# Shaping a nanobody to a YybH family protein

The site on this YybH family protein from Bacteroidota poses a mixed chemical problem. Proline-rich loops and hydrophobic side chains lie beside a helical stretch bearing amides and a glutamate. A binder has to cover the nonpolar surface without stranding polar groups that give up their water.

All structures and binding effects described here come from a structure prediction model, not from laboratory measurement.

Target sequence: MDSVASHFAEDCIQLPPNQPPIIGNENFKEVWNQNIQIGQWDFDLRTEKVKASGDLATEYGTYTLSFTPNENSPIPAMTDHGSYVVLWEKIDQEWKVLWDAPVSDLPLPGSGPELSPEE

Starting nanobody (VHH): QVQLVESGGGSVQAGGSLRLSCAASGQTSNINIVGWFRQAPGKEREGVAALPIKYGLRYYADSVKGRFTVSLDNAKNTVYLQMNSLKPEDTALYYCAALVKLTDSSDPNATKLYWGQGTQVTVSA

Predicted complex (target, then binder):
């Protein structure tokens, strides 16, 4: 939990889909600490490409996610998958996440009723 | 210290729509997340959708993604569940629940889940 936040810059920006940005490491810690109290989050990330120049690097990758709620969770069991773009900055000889932007493969809310066909 | 009242349930035919409301009152400033649950006869209660009040993603159970949307009206302290393309399998008693931060606890992460009484949704074939 604290070690996850340590990979993020103090002024990091996280851009969840269809929601306001989460600005700053302290706000991220608050969200993350709350989320780990209500269940198990299983992330699987795969880096596809990295491009670096000086103290900046960009990363494109893919992810899968599953969430298993405990008995106190208002968040349902669910899965997700998609892509992400992350901007890294080297700070004090350590690479830190500056911007983090996931892009889900799943339909936007209210955009279409069709689930993936099992056809 | 938080009270939740659901409304908007009823009967519709398959393919129809309903909008459920969850009105919160009391000490609402400490609500972190509002979620929707449902329980069909003979089945365990399951989560349906959730909306963090401040930051975070809107969350949906896999069975309702693309059909249900959760939203918030801050002025009315009300969370909505818009249910489209309803199926008979969506028939259930629907509850809202609020995860509330406990400010009077020695644990800074202490929370409690408060429940509404539920509203019935019936979807006929």
């Amino acid at each position: 939990m604290d070690s996850v936040a340590s990979h993020f810059a103090e002024d990091c920006i996280q851009l969840p889909p269809n929601q306001p940005p989460i600005i700053g490491n302290e706000n991220f810690k608050e969200v993350w600490n709350q989320n780990i109290q209500i269940g198990q989050w299983d992330f699987d990330l795969r880096t596809e490409k990295v491009k670096a120049s000086g103290d900046l690097a960009t990363e494109y990758g893919t992810y899968t996610l599953s969430f298993t709620p405990n008995e106190n969770s208002p968040i349902p069991a669910m899965t997700d998958h998609g892509s992400y773009v992350v901007l890294w900055e080297k700070i004090d000889q350590e690479w830190k996440v500056l911007w983090d932007a996931p892009v889900s493969d799943l339909p936007l809310p209210g955009s279409g009723p069709e689930l993936s066909p099992e056809e | 210290q938080v009270q939740l009242v659901e409304s908007g349930g009823g009967s519709v035919q398959a393919g129809g729509s309903l909008r459920l409301s969850c009105a919160a009152s009391g000490q609402t400033s400490n609500i972190n997340i509002v979620g929707w649950f449902r329980q069909a006869p003979g089945k365990e209660r399951e989560g349906v959708a959730a909306l963090p009040i401040k930051y975070g993603l809107r969350y949906y159970a896999d069975s309702v993604k693309g059909r249900f949307t959760v939203s918030l009206d801050n002025a009315k302290n009300t969370v909505y569940l818009q249910m489209n393309s309803l199926k008979p399998e969506d028939t259930a008693l629907y509850y809202c629940a609020a995860l509330v931060k406990l400010t009077d606890s020695s644990d800074p992460n202490a929370t409690k889940l408060y429940w509404g009484q539920g509203t019935q949704v019936t979807v006929s074939a």

Residues are numbered sequentially along each chain, not by an antibody scheme. Every mutation is in the nanobody, and each variant is built from and compared with the baseline, the best design up to that point.

## CDR2 and its CDR1 neighbor

Q: The nanobody's Tyr59, in CDR2, rests against the target's Trp41, Ile75 and Met78. What does Y59V do?

A: The variant is less likely to bind, by the model, and is set aside. No reliable pose emerges. Valine is hydrophobic, but probably too short to span three residues as the ring does.

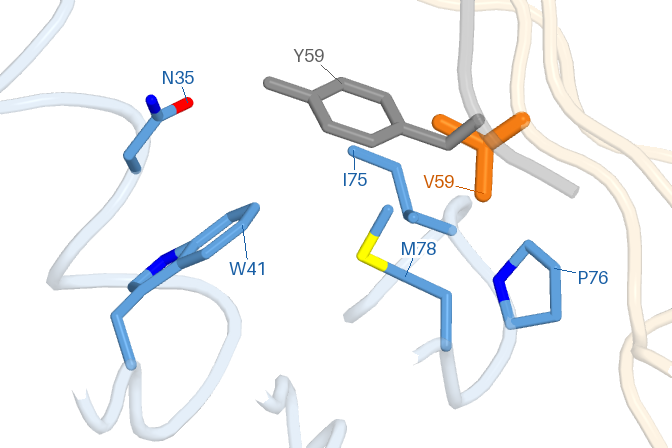
Y59V near the target's Trp41, Ile75 and Met78, with the old side chain gray, the new one orange and target residues blue. These views use one predicted model apiece and draw its polar contacts as dashes; the text goes by what most predictions agree on, which may be fewer bonds.

Q: Asn32 in CDR1 touches and hydrogen-bonds to the target's Gln34. Leu57 in CDR2 lies against the target's Pro16, Pro17 and Gln19, with a backbone hydrogen bond to the last. How do N32R and L57I fare together?

A: Predicted affinity rises, and this becomes the baseline. Arg32 only grazes Gln34, Ile57 keeps the leucine's contacts except Pro17, and the nanobody's Tyr55 gains a hydrogen bond to the target's Asn27. That bond might help, but this variant cannot separate the two mutations.

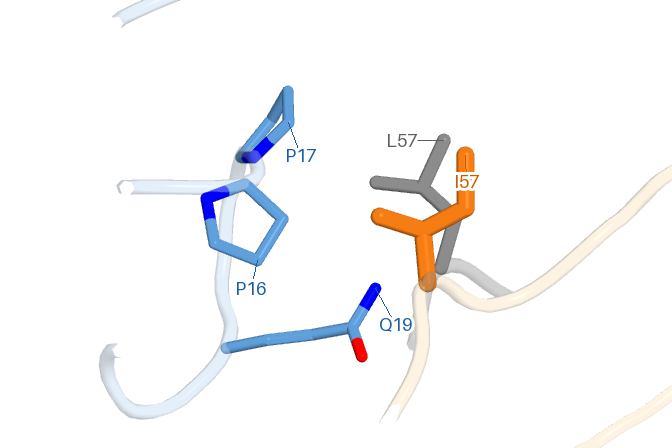
L57I beside the target's Pro16, Pro17 and Gln19.

Q: Tyr55 in CDR2 covers the target's Ile22, Asn27 and Val31 and hydrogen-bonds to Asn27. What follows from Y55G?

A: Predicted affinity holds about steady, and the baseline stays. The pose shifts, leaving Gly55 just brushing the target's Asn18 and Gln19. The nanobody's Lys54 loses its salt bridge to the target's Glu30, and Ile57 trades Pro16 and its Gln19 backbone bond for contact with Pro17. New hydrogen bonds may compensate: Arg32 to the target's Gln34, and the Gly56 backbone to that of the target's Asn18.

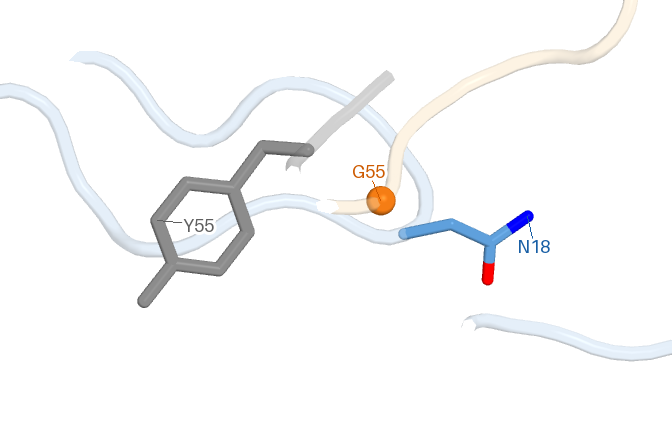
Y55G near the target's Asn18, with the old binder laid onto the new pose.

Q: What about Y59P, which replaces the ring lying against the target's Trp41, Ile75 and Met78?

A: The predicted loss is large, and Tyr59 stays. The model cannot place the nanobody with confidence. Proline lacks the ring's reach, as valine does, and may also distort the backbone.

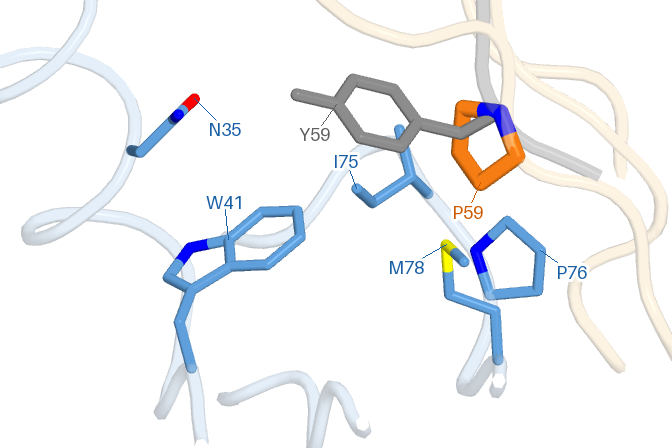
Y59P with the target's Trp41, Ile75 and Met78.

Q: Arg32 skims the target's Gln34, while Tyr55 contacts its Ile22, Asn27 and Val31 and hydrogen-bonds to Asn27. How does R32K with Y55F compare?

A: The predicted effect is neutral, so neither is kept. Lys32 settles against Gln34, and Phe55 retains all three packing partners without the hydrogen bond. The hydroxyl seems dispensable here, unless the lysine offsets its loss.

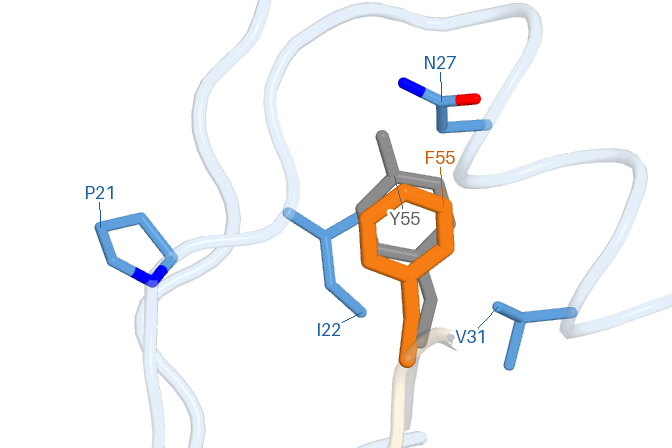
Y55F among the target's Ile22, Asn27 and Val31.

Q: Ile57 touches the target's Pro16 and Gln19 and makes a backbone bond to Gln19. What happens on reverting it with I57L?

A: The variant is about as likely to bind, by the model, and Ile57 remains. Leu57 keeps both Gln19 interactions but not Pro16. Since the two isomers perform alike, the earlier gain probably owes more to N32R, though the arginine's own contacts do not explain it.

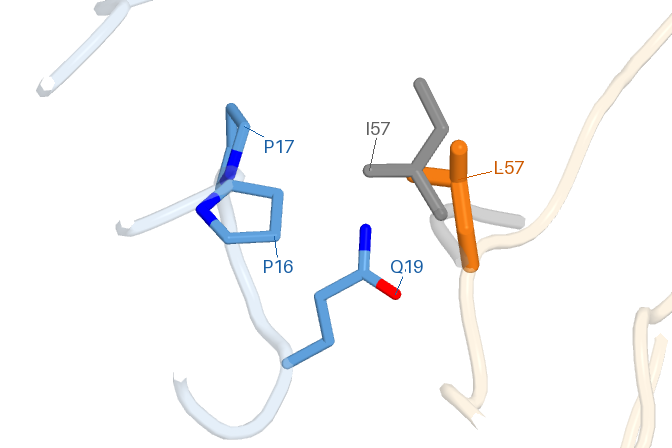
I57L next to the target's Pro16, Pro17 and Gln19.

## Around the target's Pro74 and Ile75

Q: Gly35 in CDR1 lightly touches the target's Pro74, and Ala50 in CDR2 sits against its Ile75. What comes of G35N with A50G?

A: The pair is predicted to destabilize the complex greatly and is dropped. No dependable pose is found. Asparagine may crowd a tight spot, or glycine may remove a useful methyl group; either could be responsible.

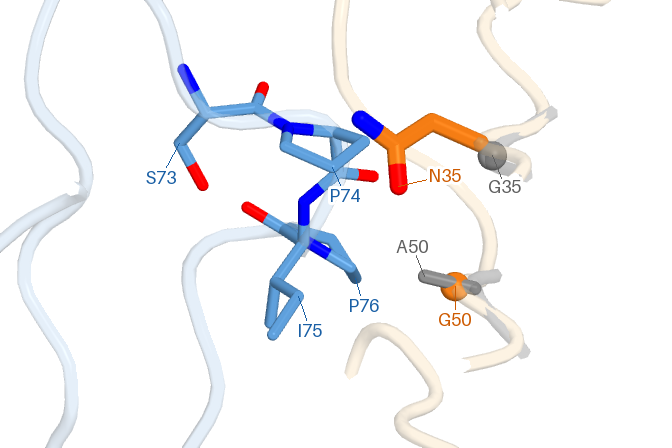
A50G and G35N by the target's Pro74 and Ile75, with the variant laid onto the earlier design's pose.

Q: Ile33 in CDR1 contacts the target's Gln34, Pro74 and Ile75, and Ala50 also meets Ile75. What is the effect of I33W with A50W?

A: The predicted effect is negative, leaving the baseline in place. The nanobody adopts a different pose, with Trp33 on the target's Ile38 and Pro74, and Trp50 on Pro74 and Ile75. The two indoles find hydrophobic partners, but together seem too bulky for the original fit.

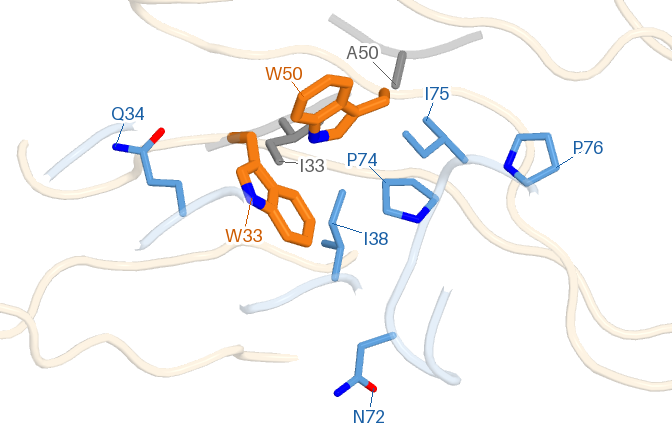
I33W and A50W with the target's Ile38, Pro74 and Ile75.

Q: Leu113 in CDR3 leans on the target's Asn72 and Pro74. How does L113N fare?

A: Predicted affinity falls sharply, so the leucine stays. The model offers no trustworthy pose. Asparagine is similar in size but polar, which suggests that nonpolar cover matters along this loop.

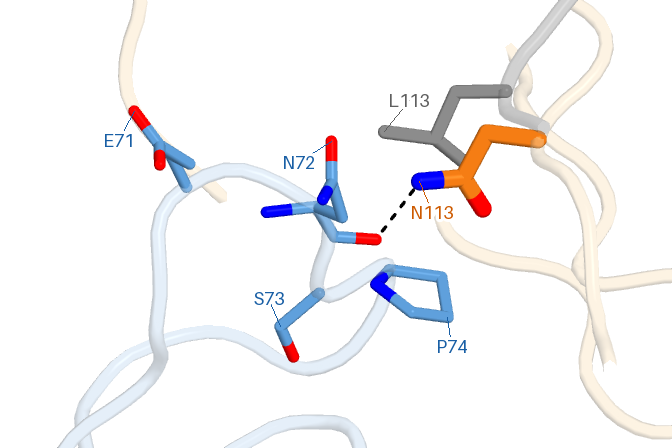
L113N near the target's Asn72 and Pro74.

## CDR2 and the target's helical face

Q: Pro52 in CDR2 has no consistent contact with the target. What does P52R do?

A: It brings a large predicted gain and becomes the baseline. Arg52 lies against the target's Val31 and hydrogen-bonds to its Gln34 and Asn35. The nanobody's Tyr55 adds a hydrogen bond to the target's Glu30, while Ile57 gives up Pro16 and its backbone bond to Gln19. Arginine probably suits this mixed surface because its aliphatic stem can cover valine while its guanidinium donates to amide oxygens.

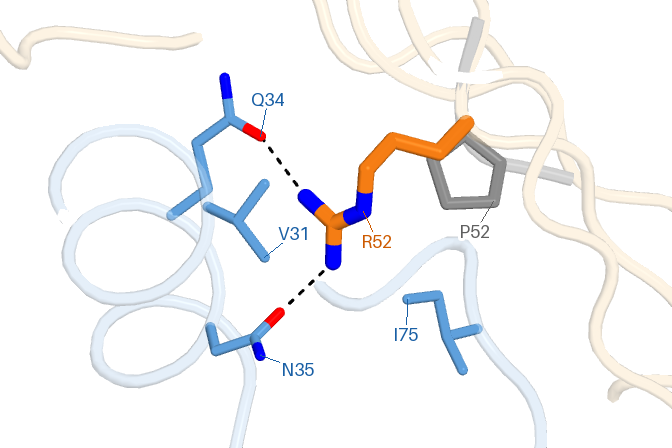
P52R with the target's Val31, Gln34 and Asn35.

Q: Arg32 still grazes the target's Gln34, and Ile57 now rests on its Gln19 and Ile22. What results from R32L with I57L?

A: The variant is more likely to bind, by the model, and takes over as baseline. Leu32 hardly touches Gln34, Leu57 adds the target's Val31 to its contacts, and Tyr55 now also packs against the target's Glu30. Fuller cover of Val31 is a plausible reason. However, I57L alone was neutral before Arg52 arrived, so neither mutation can claim the credit.

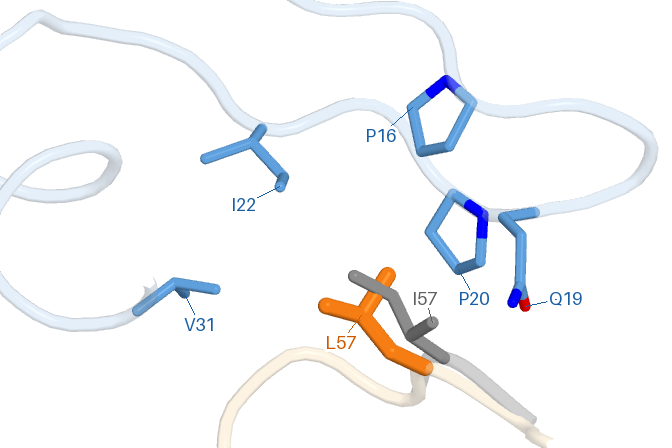
I57L amid the target's Gln19, Ile22 and Val31.

Q: Ala50 meets the target's Ile75, as does Tyr59, which also touches its Trp41 and Met78. How do A50F and Y59F perform?

A: The predicted effect is strongly negative, and both are discarded. No pose is convincing. A ring at position 50 may crowd Ile75, but the missing hydroxyl at position 59 could matter too.

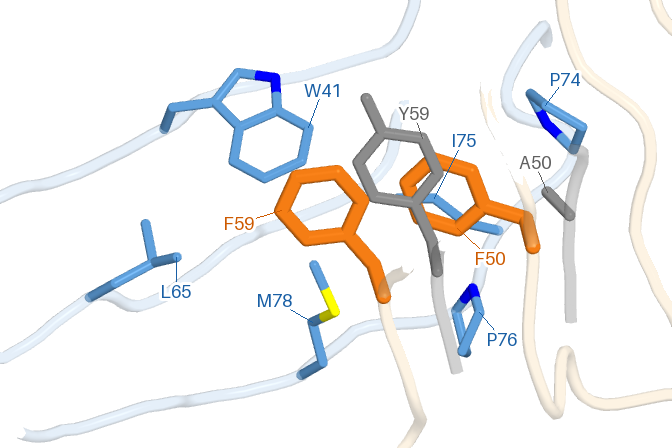
Y59F and A50F near the target's Trp41, Ile75 and Met78.

Q: Arg52 engages the target's Val31, Gln34 and Asn35, and Leu57 covers its Gln19, Ile22 and Val31. What about R52G with L57P?

A: This variant is much less likely to bind, by the model, and is not kept. Gly52 makes no lasting contact, Pro57 only brushes Gln19, and the nanobody's Arg58 loses its backbone bond to Gln19. Stripping away both sets of contacts probably explains the result, in unknown shares.

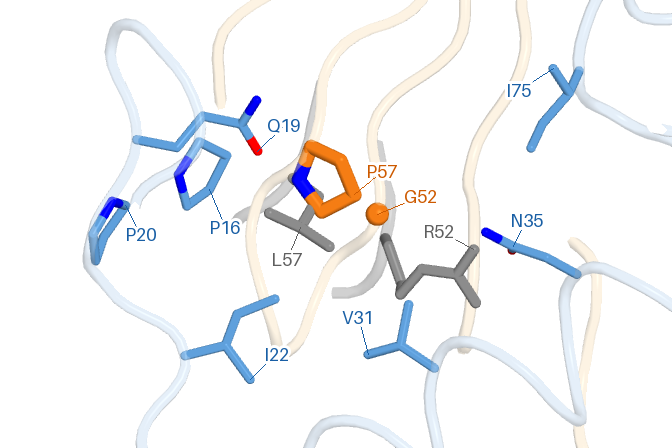
L57P and R52G with the target's Gln19, Ile22, Val31 and Asn35.

## CDR3 beside the target's Pro74

Q: Leu99 in CDR3 touches the target's Pro74. What does L99A change?

A: Predicted affinity barely moves, and the baseline stands. Ala99 still reaches Pro74, and the nanobody's Asn109 picks up contact with the target's Gln37. A methyl group appears sufficient here.

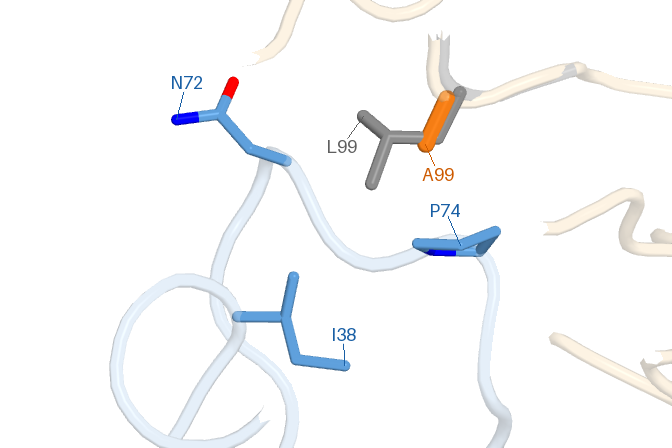
L99A near the target's Ile38, Asn72 and Pro74.

Q: And if L99Y replaces the same leucine on the target's Pro74?

A: There is no clear predicted gain or loss, so Leu99 stays. Tyr99 keeps Pro74 and adds the target's Ile38. The position seems tolerant of size, and an extra contact need not bring a benefit.

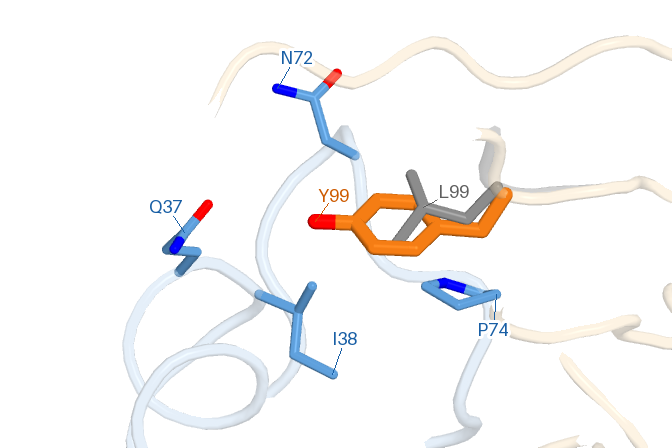
L99Y with the target's Ile38 and Pro74.

## CDR1 and CDR2 across the site

Q: Gly35 just reaches the target's Pro74, while Leu57 lies on its Gln19, Ile22 and Val31. What follows from G35R with L57F?

A: Predicted affinity falls steeply, and the pair is rejected. The model settles on no reliable arrangement. As with G35N, position 35 may lack room for a side chain, but both were tested alongside other mutations, and Phe57 could itself fit poorly.

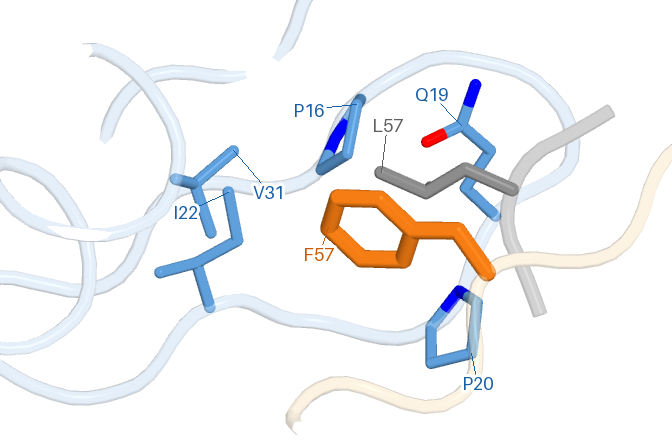
L57F by the target's Gln19, Ile22 and Val31.

Q: Tyr55 now contacts the target's Asn27, Glu30 and Val31, hydrogen-bonding to the first two. What does Y55R do?

A: It is predicted to destabilize the complex markedly, so Tyr55 remains. Arg55 keeps its Asn27 interactions and forms a salt bridge with Glu30, but no longer covers Val31. The nanobody's Arg52 also loses Val31, and Leu57 loses the target's Ile22. Because glycine was tolerated in an earlier baseline, losing the ring may not be the whole cause. Another positive charge near Arg52 and Lys54 may unsettle the loop.

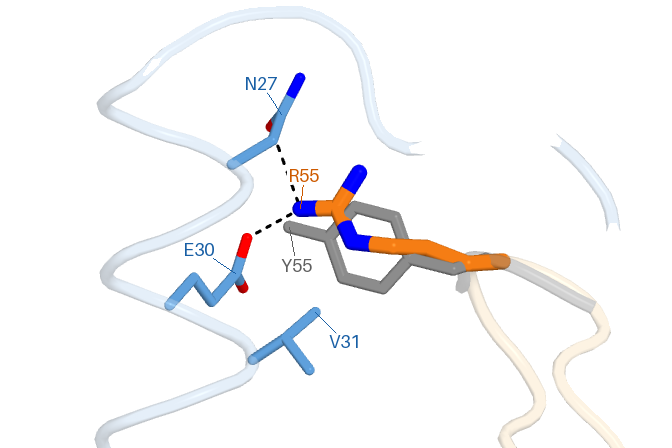
Y55R with the target's Asn27, Glu30 and Val31.

Q: Leu32 skims the target's Gln34. Arg58 in CDR2 hydrogen-bonds to the backbone of the target's Asn18, and to Gln19 through both side chain and backbone. How do L32H and R58Y fare?

A: The outcome is a predicted loss, and the baseline is unchanged. His32 packs against Gln34, Tyr58 keeps only the backbone bond to Gln19, and the nanobody's Asp62 loses packing with the target's Thr79. The missing arginine hydrogen bonds are a plausible cause, though histidine may contribute.

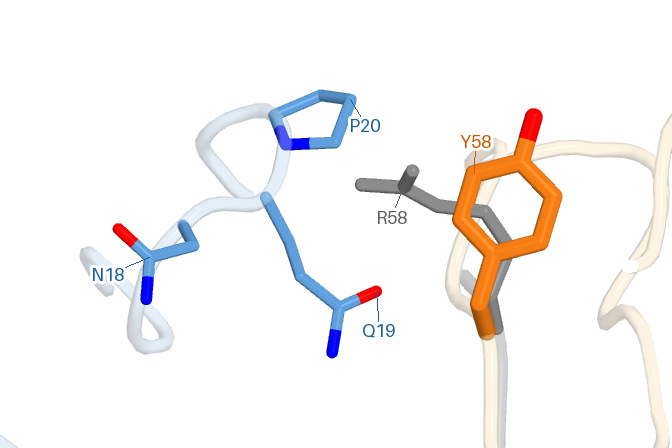
R58Y beside the target's Asn18, Gln19 and Pro20.

## What this target wants from a binder

The best design carries N32L and P52R, with position 57 back at its original leucine. It has a confidently modelled interface and a large predicted gain over the start.

Final nanobody: QVQLVESGGGSVQAGGSLRLSCAASGQTSNILIVGWFRQAPGKEREGVAALRIKYGLRYYADSVKGRFTVSLDNAKNTVYLQMNSLKPEDTALYYCAALVKLTDSSDPNATKLYWGQGTQVTVSA

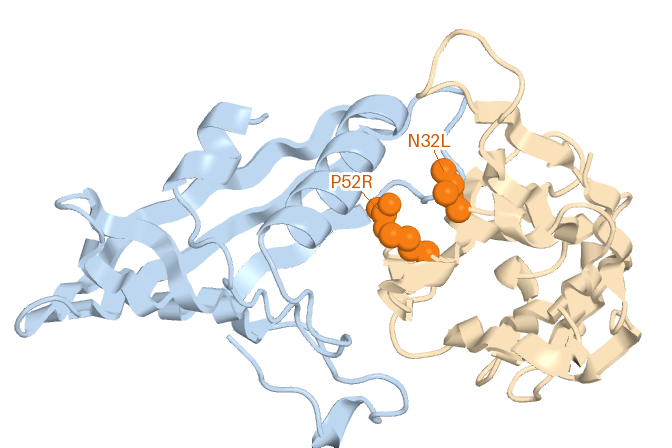
The whole final complex, with the target pale blue, the binder pale orange and side chains that differ from the start as orange spheres.

At the helical face, the predictions favor side chains that combine packing with hydrogen bonding. The clearest case is the nanobody's Arg52 on the target's Val31, Gln34 and Asn35. Nearby, they favor keeping Tyr55, an aliphatic residue at 57, and probably Arg58 for the target's Asn18 and Gln19. Lys54 pairs with the target's Glu30 but is never mutated, and neither are the framework residues Phe37, Ala61, Asp62, Lys65 and Gly66, which also make contact.

On the hydrophobic side, the predictions favor the nanobody's Tyr59 across the target's Trp41, Ile75 and Met78, and nonpolar Leu113 against its Asn72 and Pro74. Ile33, Gly35 and Ala50 look best left alone, although that evidence comes only from paired mutations. Position 99 accepts small or large side chains, while contacts do not explain the preferences at 32.

The predictions disfavor valine or proline at 59, asparagine at 113, and bulky rings crowded against the target's Pro74 and Ile75. They also disfavor arginine at 55 alongside Arg52, where a new salt bridge comes with lost hydrophobic packing.